Q: The target is the zebrafish (Danio rerio) homolog of UPF0764 protein C16orf89, with this sequence: DVIDNILMSLSKGITYFDMQGSNINLDGVVGYIILQAQLREATRTWPHSDFLSLSQRAAAISMLKRLSKSLSTAASTLQETDPKYFKEFEPILDSSFWSLPGEWSSTDPSLVYTSVRAMECYDEHMSDKCMTFLLGTWKDNGTPCIVTKTCRDTMTQFGCPHYSLSHQLLYFMIGTMKGCSKMLKGDLRLSRVNITVGHYKRIFCSNMMKSNQDIFKNSLTGQMQDIFIENILLCGLVGFSDFYKLDWLQSILTWQDQEAGCFGKEEDISHIFEEFLDAPHKRVKRREKTLTDGCSSHMTGVAVSALGGFLNFYLSEQDITKRPII

The binder is a nanobody that starts as: DVQLVESGGGLVQPGGSLRLSCAASGFTFSSYLVGWFRQAPGKEREFIGAISNSGDQRFYAVEEKGRFTISRDNSKNTLYLQMNSLRPEDTAVYYCAKATIWPWYDESSYDYWGQGTLVTVSS

Backbone model:
């Protein structure tokens, strides 16, 4: 049963967070925050009560309870260990910030770029700064929903690869969820073509889909696994359900460390970490944290939240049909 | 092989409406972004609008938004342009085209074009 496999994986991921949550950085904790939102929605809307469905829902309720307790401890730790980053991104550390899709849509291959740049278009510092202008955390008591020319130009440029592409989407997601849609729309009207926020989200996710298709076809290395999952997480949250493919789910499940419950665990991580800093498609993340057990904070976070997205999608597709037990 | 055939042009009074059609054949219509352009006498061809393969995403030149509506029916392999509140300045030959590369607002991105249909707006 697909639902049982997702729940088993999430349970292991939550157990990992119970044990290691104080060591997981902000980027990883955000993944668990999003999972909290997803479990809350899933348990609220869990379909028809047959015997199997009741057992599954009870497991999800139990996981939500465990997760919520562990998240309050992790948030306190982040405030202590990384107070600047915590202050800048505190608004997204609340599960109520993250909107879940009300309806499903599909990406559009006619919106895929003909060429993609070899190098990331901008670094993590630029994207973080642009997001703090949306959130109002660029200074103490800052005004939210500020869209500077530099940020508009950076976040609307086409042809960006990998993490700069996914963070362009995230910029518009955060802006929408913060309530900045009017400010985003006004600035976009300065383009010679009328391109809306919805247009940008679909263009970006259509290209993230193409990227994932290429990654799945050619190579699923550790670095590529991280962006592959991030694309599923983000575009699934926007509502692009064509990211919720069964063979993609099955691959993600095989990447989980069965003992630890984390993702991105490498046998010898120090030299691999250093080598990947120079890869042209490698995200420049000052904030990535490899834990002492070898687990990736970021990959674990995006994996549990992507799986939460799969859970909600498959529940919505199966709410009236009883599943056979295998 | 690939063909795009416009129809529906003609003479219309200012303030009137007209619906153009573009029948596509020789390619998998539902797989491609398609667009409308126009060329007034003595002027360069200009972008009017484009529509994604599913029809869910519609793009318009800033000057044309609100008066023109682009749509497609993939079951009939047909692209449409609904033009309302027409003005003498809209007098032009209207072309439909199939996009092949990025970006869709540049005419050089289109590899196949229709023969055009003349729209004349005059009293």
């Amino acid at each position: 049963d697909v639902i049982d496999n997702i729940l088993m994986s999430l349970s292991k991921g939550i157990t990992y967070f119970d044990m290691q949550g104080s060591n997981i950085n902000l980027d990883g904790v955000v993944g668990y925050i999003i999972l909290q939102a997803q479990l809350r929605e899933a348990t609220r809307t869990w379909p028809h009560s047959d015997f199997l469905s009741l057992s599954q829902r009870a497991a999800a309720i139990s996981m939500l309870k465990r997760l919520s307790k562990s998240l309050s401890t992790a948030a306190s730790t982040l405030q202590e260990t990384d107070p600047k980053y915590f202050k800048e991104f505190e608004p997204i550390l609340d599960s109520s910030f993250w909107s879940l899709p009300g309806e499903w849509s599909s990406t559009d291959p006619s919106l895929v770029y003909t060429s993609v740049r070899a190098m990331e278009c901008y670094d993590e510092h630029m994207s973080d700064k642009c997001m703090t202008f949306l959130l109002g955390t660029w200074k103490d008591n800052g005004t939210p929903c500020i869209v500077t020319k530099t940020c508009r130009d950076t976040m609307t440029q086409f042809g960006c690869p990998h993490y700069s592409l996914s963070h362009q989407l995230l910029y518009f997601m955060i802006g929408t969820m913060k309530g900045c849609s009017k400010m985003l729309k006004g600035d976009l009207r300065l383009s010679r073509v009328n391109i809306t926020v919805g247009h940008y989200k679909r263009i970006f996710c259509s290209n993230m889909m193409k990227s994932n298709q290429d990654i799945f076809k050619n190579s699923l290395t550790g670095q590529m696994q991280d962006i592959f999952i991030e694309n599923i997480l983000l575009c699934g949250l926007v509502g692009f359900s064509d990211f919720y493919k069964l063979d993609w789910l099955q691959s993600i499940l095989t990447w989980q460390d069965q003992e630890a419950g984390c993702f991105g665990k490498e046998e010898d991580i120090s030299h691999i970490f250093e080598e990947f800093l120079d890869a042209p498609h490698k995200r420049v993340k000052r904030r990535e944290k490899t834990l002492t057990d070898g687990c990736s904070s970021h990959m674990t976070g995006v994996a549990v939240s992507a799986l939460g997205g799969f859970l909600n999608f498959y529940l919505s597709e199966q709410d009236i049909t009883k599943r056979p037990i295998i | 092989d690939v063909q795009l055939v416009e129809s529906g042009g003609g003479l219309v009074q200012p303030g009137g409406s007209l619906r153009l059609s573009c029948a596509a054949s020789g390619f998998t219509f539902s797989s491609y972004l398609v667009g409308w352009f126009r060329q007034a006498p003595g002027k360069e061809r200009e972008f009017i609008g484009a529509i994604s393969n599913s029809g869910d995403q519609r793009f318009y030149a800033v000057e044309e938004k609100g008066r023109f509506t682009i749509s497609r029916d993939n079951s009939k392999n047909t692209l449409y342009l609904q033009m309302n509140s027409l003005r003498p300045e809209d007098t032009a030959v209207y072309y439909c085209a199939k996009a092949t590369i990025w970006p869709w607002y540049d005419e050089s991105s289109y590899d196949y074009w229709g023969q055009g249909t003349l729209v004349t707006v005059s009293s």

Where on the target does it sit?

A: The site consists mostly of loops, one spanning D108 to T114 and another around R192 to I195, beside the helical residues H199, R202 and I203. Both chains are numbered sequentially, without an antibody scheme. All structures and binding effects here are computed, and none is measured.

In the nanobody's CDR2, S52 and N53 hydrogen-bond to target D108 and S110, while F59 rests against L111, H199 and I203. In CDR3, W102 lies across target L111 to T114, F158 and I203. Framework residues meet the target's R192 to N194.

Q: With that as the template, what does S54→K/W104→M do?

A: Computed binding goes down sharply. In the template, binder S54 grazes target D108 and W104 leans on target I195. The mutant cannot be placed reliably on the target, so there are no new contacts to compare, and neither substitution can be blamed alone.

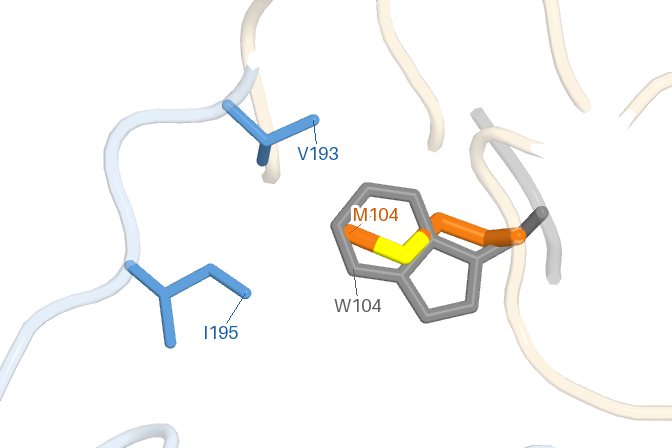
W104→M near target V193 and I195, with the old side chain gray, the new one orange and target residues blue. Only one of the repeated predictions is pictured each time, with dashes for its possible hydrogen bonds; only those that persist from model to model count as bonds in the text.

Q: What about L33→N, in CDR1?

A: It is predicted to be tolerated, without a gain, so the template stays. Leucine only brushes target S110 and L111, whereas asparagine hydrogen-bonds to S110. Binder W104 also gains a bond to that residue's backbone, but S52 and N53 lose their bonds to the target, and binder D56 approaches the similarly charged target D108. The gains and losses may cancel.

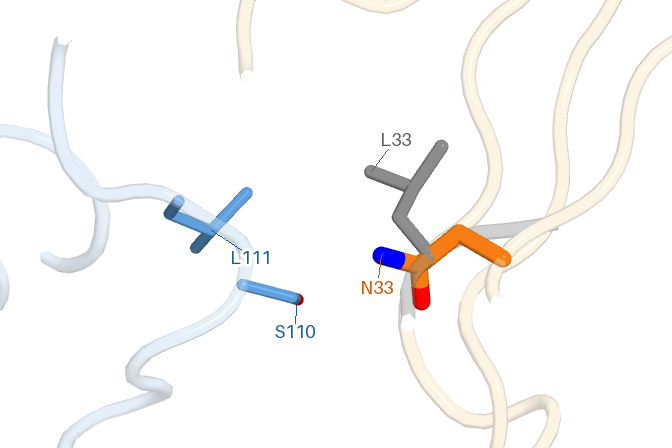
L33→N beside target S110 and L111.

Q: How does I101→V/W104→M fare in CDR3?

A: This mutant is predicted to bind far more weakly and is set aside. Binder I101 originally contacts target T114, and W104 contacts I195, but the mutant has no dependable bound structure. Both mutants containing M104 fare badly, which casts suspicion on methionine there without isolating it.

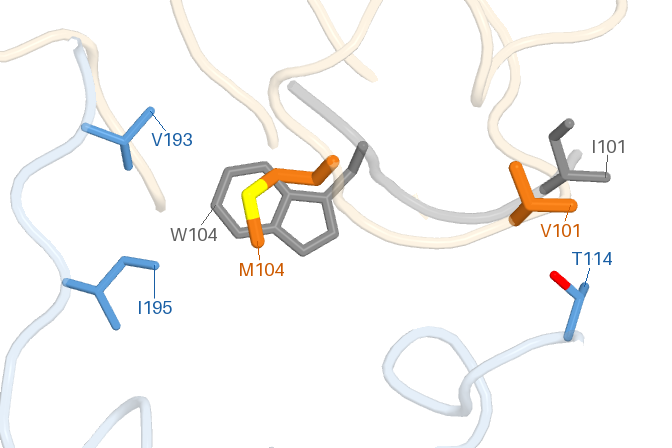
I101→V/W104→M with target T114, V193 and I195.

Q: And I101→G/W104→F, at the same positions?

A: Predicted affinity increases, and this becomes the template. Glycine gives up most of the contact with target T114, while phenylalanine keeps an aromatic ring against I195, which binder Y105 now reaches too. A smaller ring or a more flexible loop could help CDR3 settle around that hydrophobic side chain, but the credit belongs to the pair.

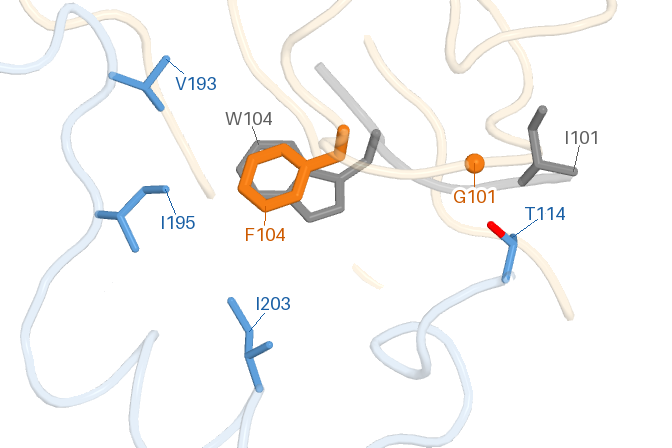
I101→G/W104→F with target T114, V193, I195 and I203.

Q: What happens with F59→M/F104→W?

A: The pair is expected to reduce affinity greatly, so the template keeps both phenylalanines. Binder F59 covers target L111, H199 and I203, and F104 meets I195. The mutant's placement is too uncertain to interpret. Losing the flat ring at 59 may be costly, or tryptophan may fit poorly now that residue 101 is glycine.

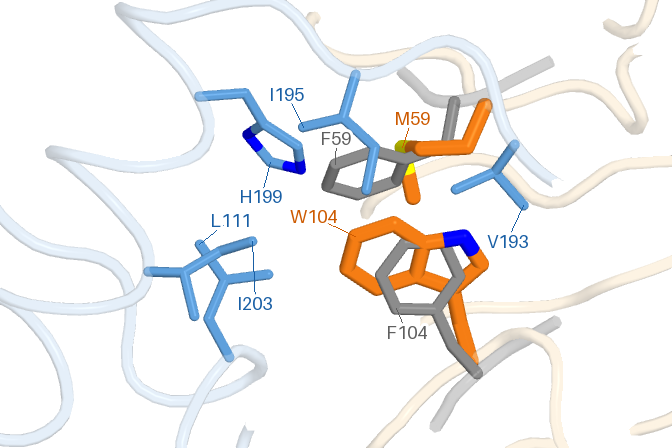
F59→M/F104→W among target L111, V193, I195, H199 and I203.

Q: What about S52→I/F104→W?

A: It is predicted to be severely damaging and is not kept. Isoleucine lacks the hydroxyl with which binder S52 bonds to target D108, and tryptophan enlarges the ring facing I195. No trustworthy complex emerges to show which matters. Since the preceding mutant also has F104→W, that substitution could account for both losses.

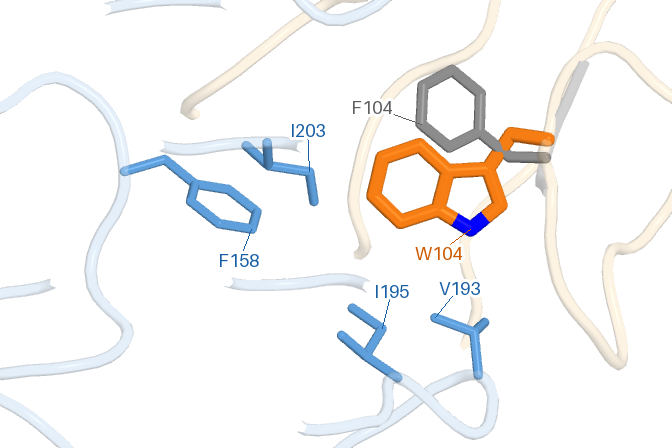
F104→W near target F158, V193, I195 and I203, with the old binder laid onto the new pose.

Q: What does Q57→W do in CDR2?

A: Computed binding goes down, and the template stands. Glutamine here lies against target R202, while tryptophan spreads over D108, L111, H199 and R202. However, binder S52 loses its hydrogen bond to D108. The bulky ring may disturb a polar contact worth more than the added surface.

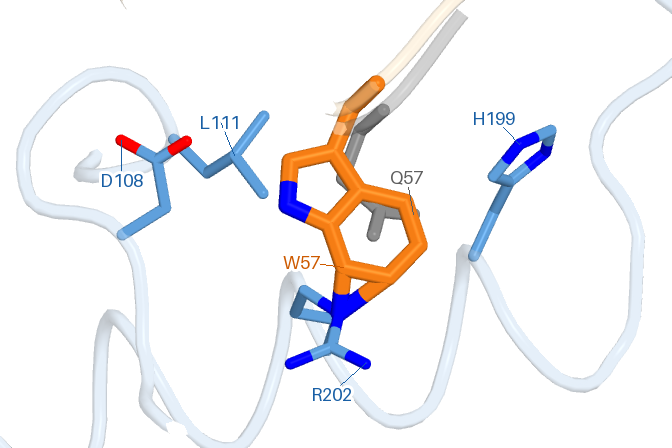
Q57→W with target D108, L111, H199 and R202.

Q: And N53→G?

A: This mutant is predicted to bind much more tightly and becomes the template. Asparagine's side-chain hydrogen bond and packing with target S110 disappear, but the backbone bond survives. Meanwhile, binder S54 gains a hydrogen bond to target D108, S52 meets L111, and the backbone of T100 bonds to T114. Glycine's small size and backbone freedom plausibly let CDR2 sit more snugly, benefiting its neighbours.

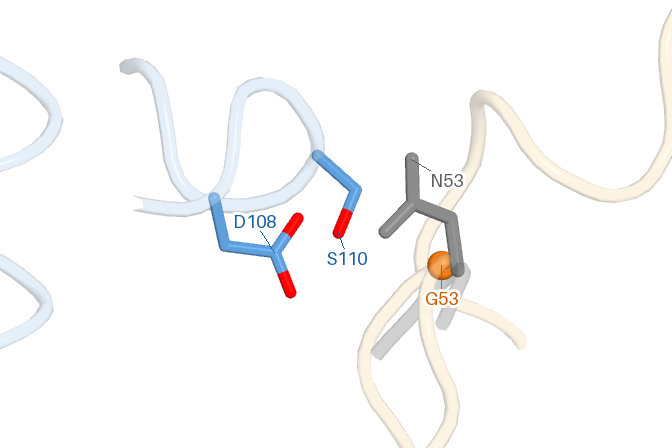
N53→G beside target D108 and S110.

Q: How does Y105→W compare with that template?

A: Predicted affinity decreases slightly, so tyrosine stays. Tryptophan retains the contacts with target V193 and I195 and adds F158. Yet binder F104 comes away from I195, and S52 from L111, suggesting that the larger ring gains its reach at the expense of other residues.

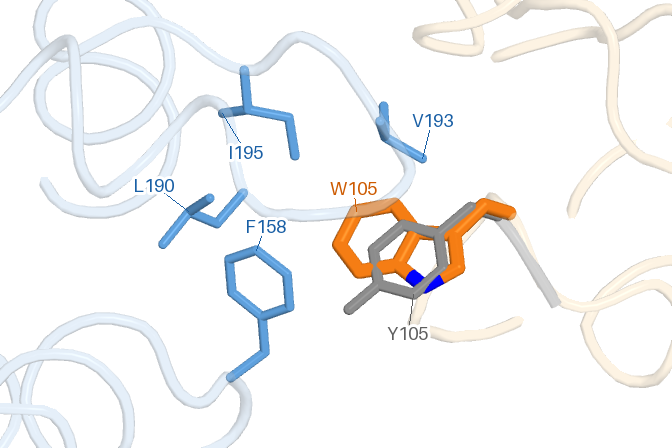
Y105→W with target F158, L190, V193 and I195.

Q: What is the effect of F59→N?

A: Computed binding is about level, and F59 is retained. Asparagine gives up the ring's contacts with target L111 and I203, but stays against H199 and hydrogen-bonds to it and to the N194 backbone. Nearby, binder R58 loses its backbone bond to H199, and Q57 shifts from R202 to L111. Polar bonds appear to compensate for lost packing, so a ring is not essential here.

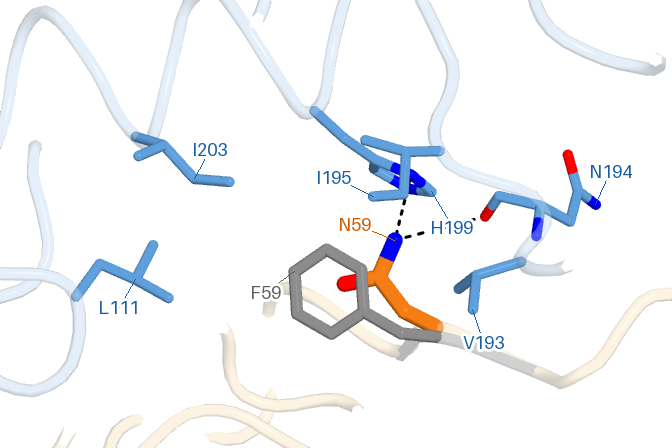
F59→N with target L111, N194, H199 and I203 among the residues drawn.

Q: What about Q57→S?

A: It is predicted to be advantageous and joins the template. Glutamine by now rests against target H199 and R202, which serine hardly reaches, but binder S54 gains a backbone hydrogen bond to D108. Together with the tryptophan result, this suggests that a small residue at 57 leaves CDR2 room to engage D108.

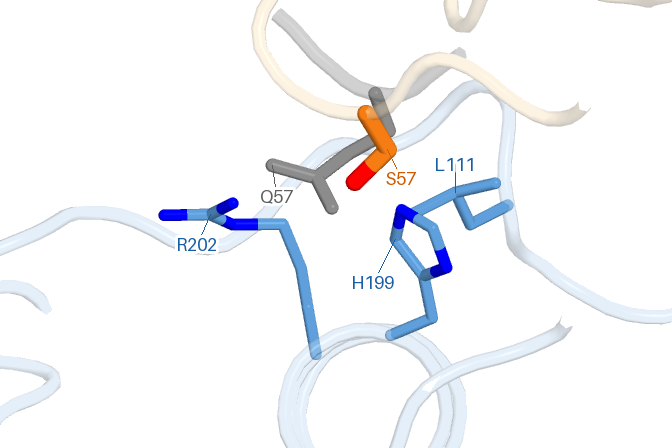
Q57→S near target L111, H199 and R202.

Q: How does S52→Y/T100→H fare?

A: Predicted affinity decreases steeply, and the pair is dropped. Tyrosine presses against target D108 and L111 and bonds to R202, but serine's bond to D108 is gone. So are the bonds from binder S54 to D108 and from G53 to S110. Residue 100 only skims target T114 in either form. Crowding of CDR2 seems the likelier cause, although histidine cannot be cleared.

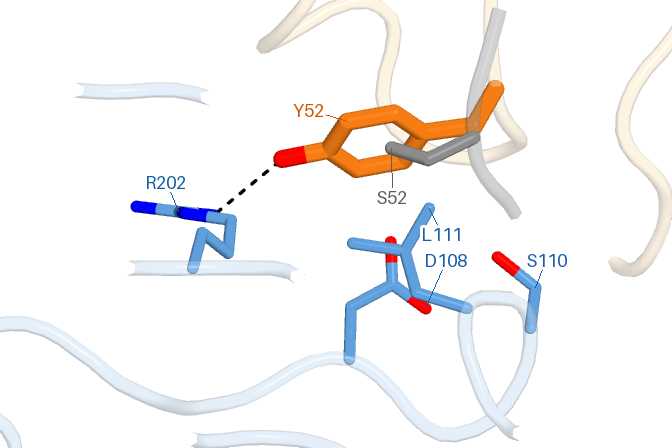
S52→Y with target D108, S110, L111 and R202.

Q: And L33→S/T100→S?

A: The pair is expected to leave affinity much the same, so the template is unchanged. Binder S33 gains a hydrogen bond to target S110, while residue 100 remains at the fringe of T114. Binder W102 trades its bond to the V112 backbone for main-chain pairing with V112 and T114, but P103 loses contact with F158, and F104 with I195. These changes seem to offset one another.

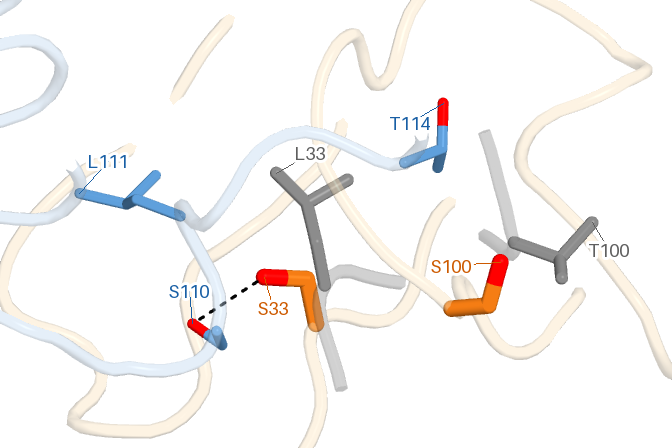
L33→S/T100→S with target S110, L111 and T114.

Q: What does S31→H do in CDR1?

A: Predicted affinity hardly moves, and the substitution is not carried forward. Either side chain makes only glancing contact with target S110, as suits a peripheral position. Binder S57 gains a bond to target R202 and Y105 reaches S191, but the contacts do not explain why these bring no benefit.

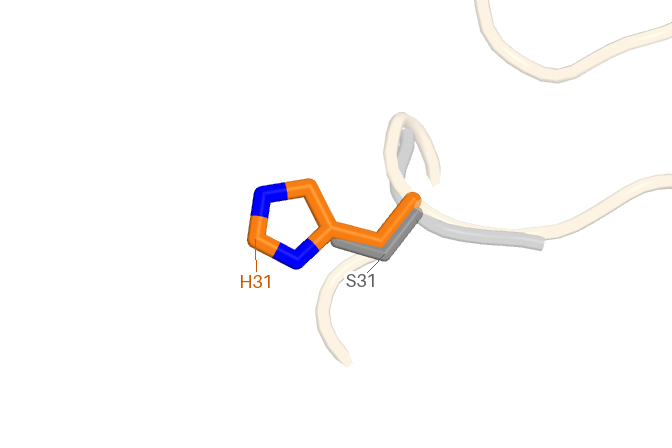
S31→H, with no target residue close enough to be drawn.

Q: Which design comes out best overall?

A: The template carrying N53→G/Q57→S/I101→G/W104→F, which is predicted to bind far more tightly than the starting nanobody and has a confidently modelled interface. Its sequence is: DVQLVESGGGLVQPGGSLRLSCAASGFTFSSYLVGWFRQAPGKEREFIGAISGSGDSRFYAVEEKGRFTISRDNSKNTLYLQMNSLRPEDTAVYYCAKATGWPFYDESSYDYWGQGTLVTVSS

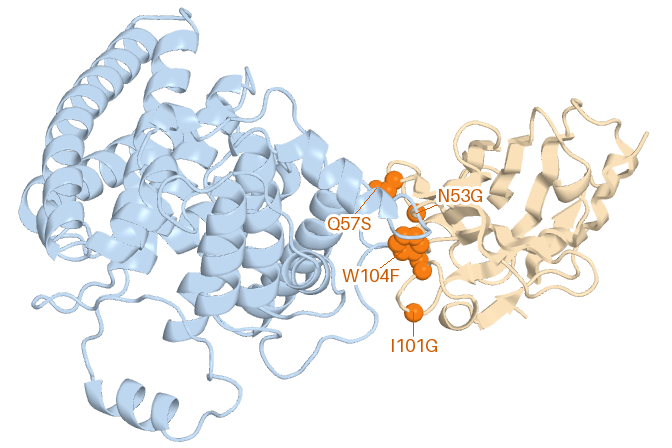
The whole final complex, with the target pale blue, the binder pale orange and the side chains that differ from the start as orange spheres.

Q: What does this target want from a binder?

A: The predictions favor a compact CDR2 against target D108 and S110: serines at 52 and 54 to hydrogen-bond to the aspartate, glycine at 53 and a small residue at 57. They also favor hydrophobic cover alongside it. Binder W102 spans target L111, Y113, F158 and I203, though it is never varied, while F104 and Y105 share I195. The support for F104 comes paired with G101. Position 59 accepts either phenylalanine's packing or asparagine's hydrogen bonds, and the unvaried framework residues F47, Y60 and V62 hold the target's R192 to N194.

The main thing to avoid is bulk at 52 or 57, which accompanies weaker predicted binding, although only 57 is changed alone. Mutants that introduce methionine or tryptophan at 104 also fare poorly, always alongside another substitution, and the CDR1 changes offer little. At this site, the predictions favor preserving the hydrogen bonds to D108 over adding contact with a larger side chain.